The target is the copper chaperone PCu(A)C from Devosia, possibly a single domain of it: MKNLILAALVGGWATTVFGAELPMMLVDDLMVEEAWARVKPDGVEVYLVINNRNLTGVGPLGIEVPGATMTQVVRSDGGTFEPTLPPHAELYMQPGGVRVEATGISVGGKVPVSVSLGEARVTFNARILGAGEPPPDHHDYDHS

The starting antibody Fv has a heavy chain (HC) and a light chain (LC), each numbered sequentially: VH: QITLKESGPTLVKPTQTLTLTCTFSGFSLSGVGVIVSWIRQPPGKALEWLASISYRDYKFYNPSLKSRLTVTKDTSKNQVVLTMTNMDPVDTATYYCARMHLEGLDYWGQGTLVTVSS VL: DIQMTQSPSSLSTSVGDRVTITCRASQDIKRFLAWYQQKPGKAPKLLIYDATSLQSGVASRFSGSGSGTDFTFTISSLQPEDVATYFCQQSYTASFTFGQGTKLEIK

All structures and outcomes here are computed predictions about the interface, not measurements.

## Mutant 1

Problem: LC A94 rests against target P87. What does A to V at position 94 do?

Solution: The mutant comes out ahead in the prediction and becomes the parent. V94 keeps P87 and adds both packing and a backbone-to-backbone hydrogen bond with target L55. The larger nonpolar side chain probably spans these hydrophobic neighbours better.

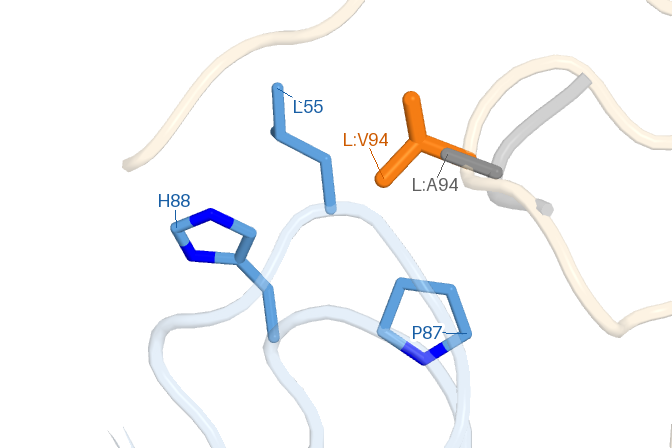
LC A to V at position 94, with the old side chain gray, the new one orange and target L55, P87 and H88 blue. Here and below, any dashes link polar atoms that lie close in one sampled model; the discussion ignores those that don't recur across predictions.

## Mutant 2

Problem: HC Y58 lies against target H88. How does Y to K at position 58 fare?

Solution: It ranks about level, and the parent stays. K58 finds no steady partner, while LC S56 gains a hydrogen bond to target D77. The ring contact may be dispensable, or the distant gain may offset its loss.

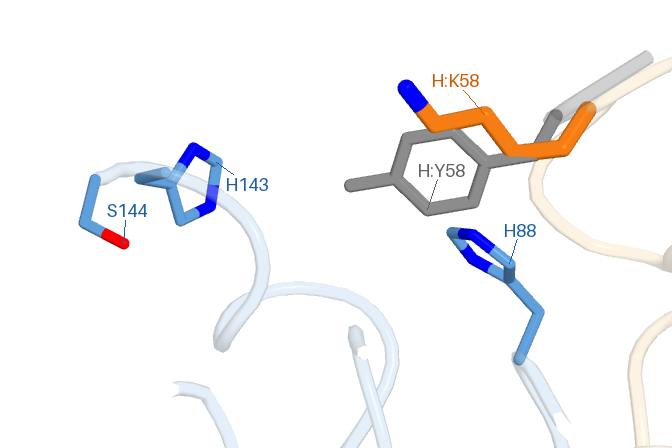
HC Y to K at position 58, with target H88, H143 and S144.

## Mutant 3

Problem: HC Y55 contacts target E90 and H138, hydrogen bonding to the latter. What follows from Y to K at position 55?

Solution: The mutant ranks far lower and is dropped. The prediction cannot place it reliably, so contacts offer no explanation. An acidic residue nearby is evidently no guarantee that lysine will fit.

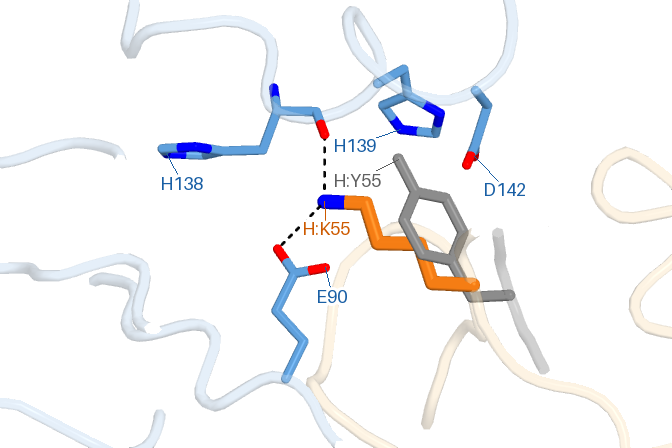
HC Y to K at position 55, with target E90, H138, H139 and D142.

## Mutant 4

Problem: LC S91 only grazes target P86 and P87. Does S to T at position 91 matter?

Solution: The ranking hardly moves, so the parent stands. T91 grazes the same prolines, though HC M100 gains contact with target P86. One extra methyl group seems to add little reach.

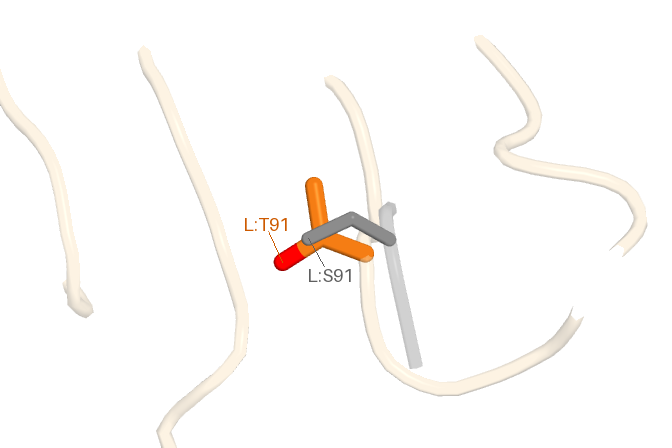
LC S to T at position 91, with no target residue near enough to draw.

## Mutant 5

Problem: HC V32 leans on target Y92. What is the effect of V to G at position 32?

Solution: This mutation is expected to help and is carried forward. G32 only skims target E90, Y92 and H138, so added packing is an unlikely cause. Glycine may give the loop room or backbone freedom to settle against the target.

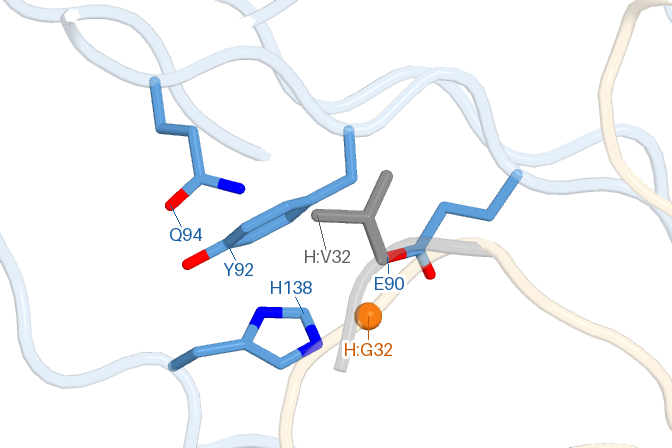
HC V to G at position 32, with target E90, Y92, Q94 and H138.

## Mutant 6

Problem: HC E103 has no steady target contact in this parent. What does reversing its charge, E to R at position 103, do?

Solution: The two designs come out roughly even, and E103 stays. R103 reaches target S144, but a contact with the probably mobile end of the chain may be worth little.

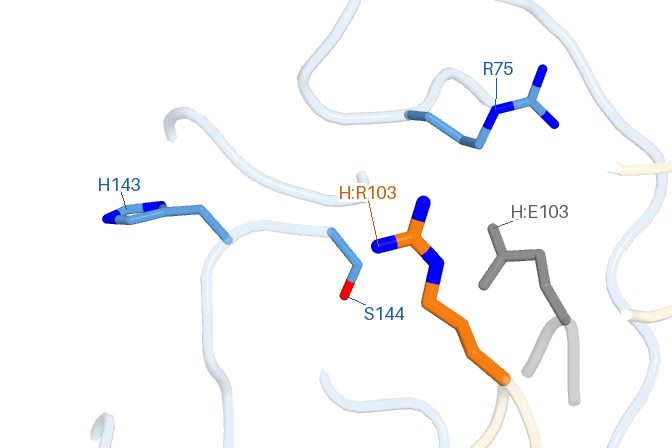
HC E to R at position 103, with target R75, H143 and S144.

## Mutant 7

Problem: LC S91 still sits at the fringe of target P86 and P87. How does S to L at position 91 compare?

Solution: It ranks higher and becomes the parent. L91 presses against target P86, and LC F96 now meets target P87. HC I35 loses target H88, and LC V94 loses its backbone bond to target L55. Better hydrophobic cover of the proline rings apparently outweighs these losses.

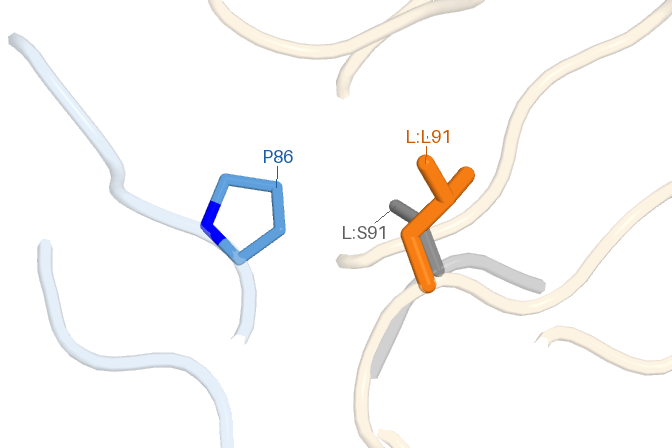
LC S to L at position 91, with target P86.

## Mutant 8

Problem: LC Y92 covers target T56 and G57, and its backbone hydrogen bonds to that of G57. What happens with Y to H at position 92?

Solution: The mutant falls behind in the prediction, so tyrosine remains. H92 keeps the backbone bond and T56 but loses the packing against G57. The smaller, more polar ring probably covers this loop less well.

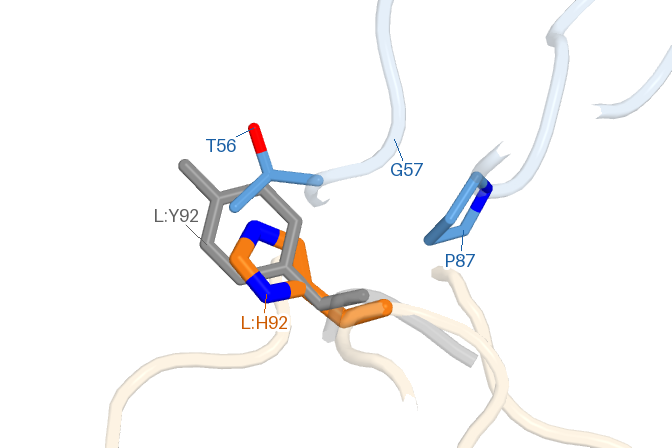
LC Y to H at position 92, with target T56, G57 and P87.

## Mutant 9

Problem: HC G32 lightly brushes target E90 and Y92. Where does G to I at position 32 rank?

Solution: It ranks lower and is set aside. I32 does gain packing against target Y92, but its branched side chain may restrict the loop at a cost the contact cannot repay.

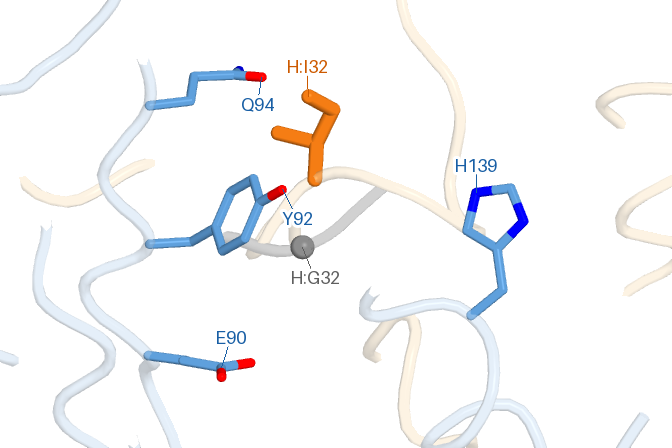
HC G to I at position 32, with target E90, Y92, Q94 and H139.

## Mutant 10

Problem: With HC G32 again just reaching target E90 and Y92, what does G to A at position 32 do?

Solution: Alanine is also expected to hurt, and glycine stays. A32 retains only a faint contact with target Y92. A penalty for even a methyl group suggests tight space or a backbone shape that favors glycine.

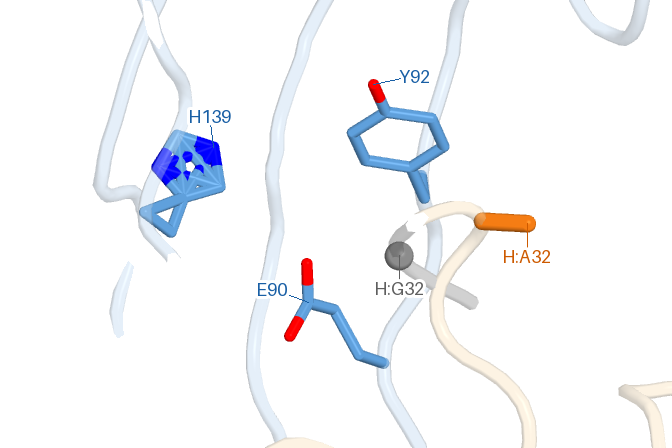
HC G to A at position 32, with target E90, Y92 and H139.

## Mutant 11

Problem: HC G32 has the same marginal contacts with target E90 and Y92. How does G to V at position 32 fare now that LC L91 is present?

Solution: Restoring valine puts the mutant behind the parent, which is retained. V32 holds no steady target contact, so it probably costs flexibility and returns nothing.

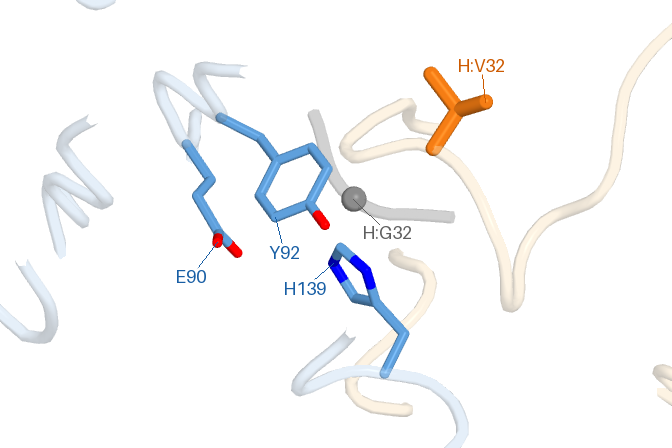
HC G to V at position 32, with target E90, Y92 and H139.

## Mutant 12

Problem: In this parent, HC Y55 hydrogen bonds to target E90 and lies against both it and target H139. What comes of Y to S at position 55?

Solution: The prediction puts this mutant ahead, making it the parent. S55 has only glancing contact with E90 and H139, so contacts do not explain the gain. A small, neutral residue may ease crowding that tyrosine or lysine would cause.

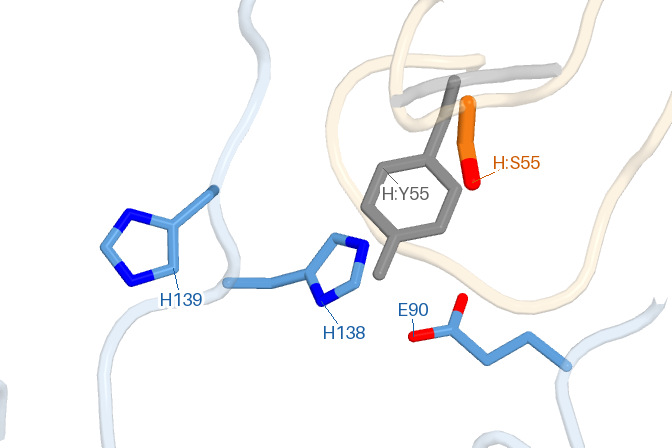
HC Y to S at position 55, with target E90, H138 and H139.

## Mutant 13

Problem: HC G32 now skims target E90, Y92 and H138. With HC S55 in place, what does G to V at position 32 do?

Solution: It again ranks lower and is not kept. V32 merely grazes target Y92, and neighbouring HC G33 loses its backbone hydrogen bond to target E90. This supports the idea that glycine lets the loop sit favorably.

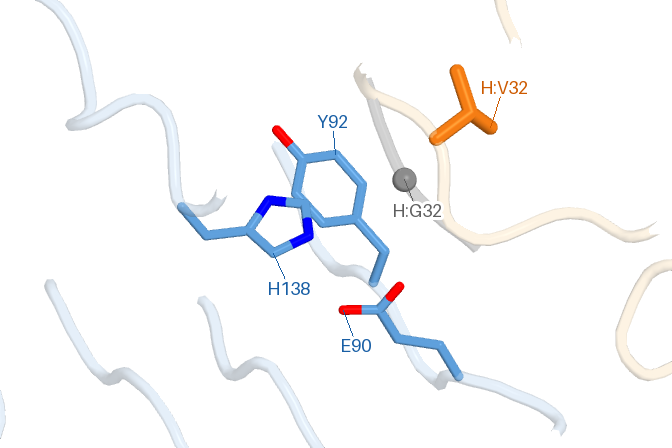
HC G to V at position 32, with target E90, Y92 and H138.

## Mutant 14

Problem: The backbone of HC G33 hydrogen bonds to target E90. What is expected from G to P at position 33?

Solution: The mutation is expected to hurt badly, and the parent stands. P33 rests against target E90 and Y92, but the hydrogen bond is gone. Proline has no backbone NH to donate and stiffens the loop, and either could explain the drop.

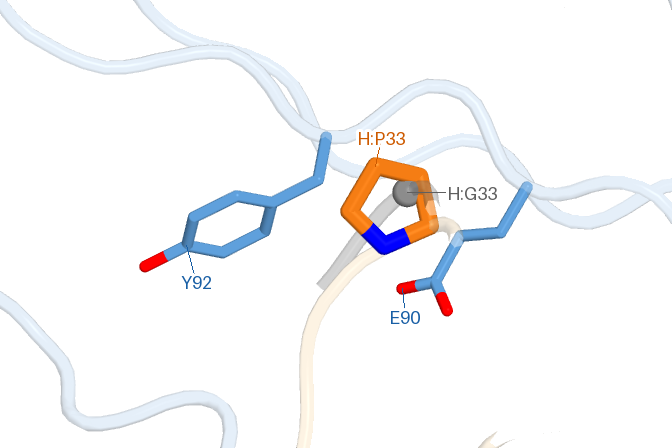
HC G to P at position 33, with target E90 and Y92.

## Mutant 15

Problem: LC L54 has no lasting contact with the target. Does L to N at position 54 change the ranking?

Solution: It is essentially a tie, so leucine stays. N54 does not engage the target either, which probably explains why the added polarity matters little.

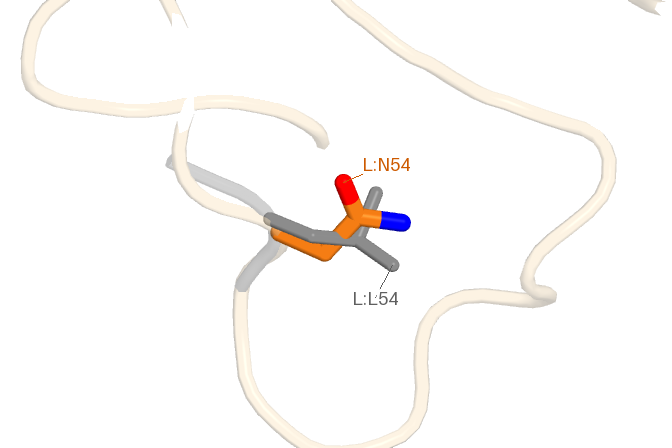
LC L to N at position 54, with no target residue near enough to draw.

## What the predictions favor

Mutant 12 is the best design, ranking far higher than the start, with a confidently predicted interface. Its HC carries V to G at position 32 and Y to S at position 55. Its LC carries S to L at position 91 and A to V at position 94.

Its sequence is: VH: QITLKESGPTLVKPTQTLTLTCTFSGFSLSGGGVIVSWIRQPPGKALEWLASISSRDYKFYNPSLKSRLTVTKDTSKNQVVLTMTNMDPVDTATYYCARMHLEGLDYWGQGTLVTVSS VL: DIQMTQSPSSLSTSVGDRVTITCRASQDIKRFLAWYQQKPGKAPKLLIYDATSLQSGVASRFSGSGSGTDFTFTISSLQPEDVATYFCQQLYTVSFTFGQGTKLEIK

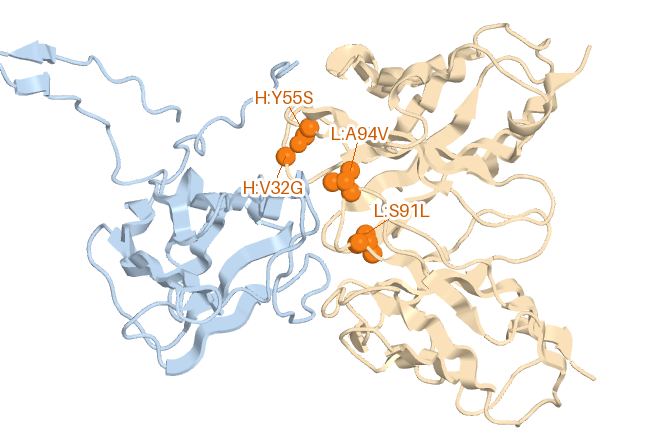
The final complex, with the target pale blue, the binder pale orange and side chains that differ from the start as orange spheres.

The predictions favor nonpolar cover for the target loops around L55 and P86. LC L91 and HC M100 meet target P86, while LC V94 and F96 meet target P87. The aromatic rings of LC F32 and Y92 lie over target G57.

Polar contacts complete the modelled interface, although most are not tested by mutation. HC R56 forms salt bridges with target E33 and E90, and LC R31 with target E82. LC Y49, D50 and S56 hydrogen bond to target R75, T84 and D77, respectively.

Near target E90, small residues are favored: glycine at HC 32, serine at HC 55, and HC G33 with its backbone free to donate a hydrogen bond. The tested mutations at HC 58, HC 103 and LC 54 make little difference. The predictions argue against alanine, valine or isoleucine at HC 32, histidine at LC 92, and above all proline at HC 33 or lysine at HC 55.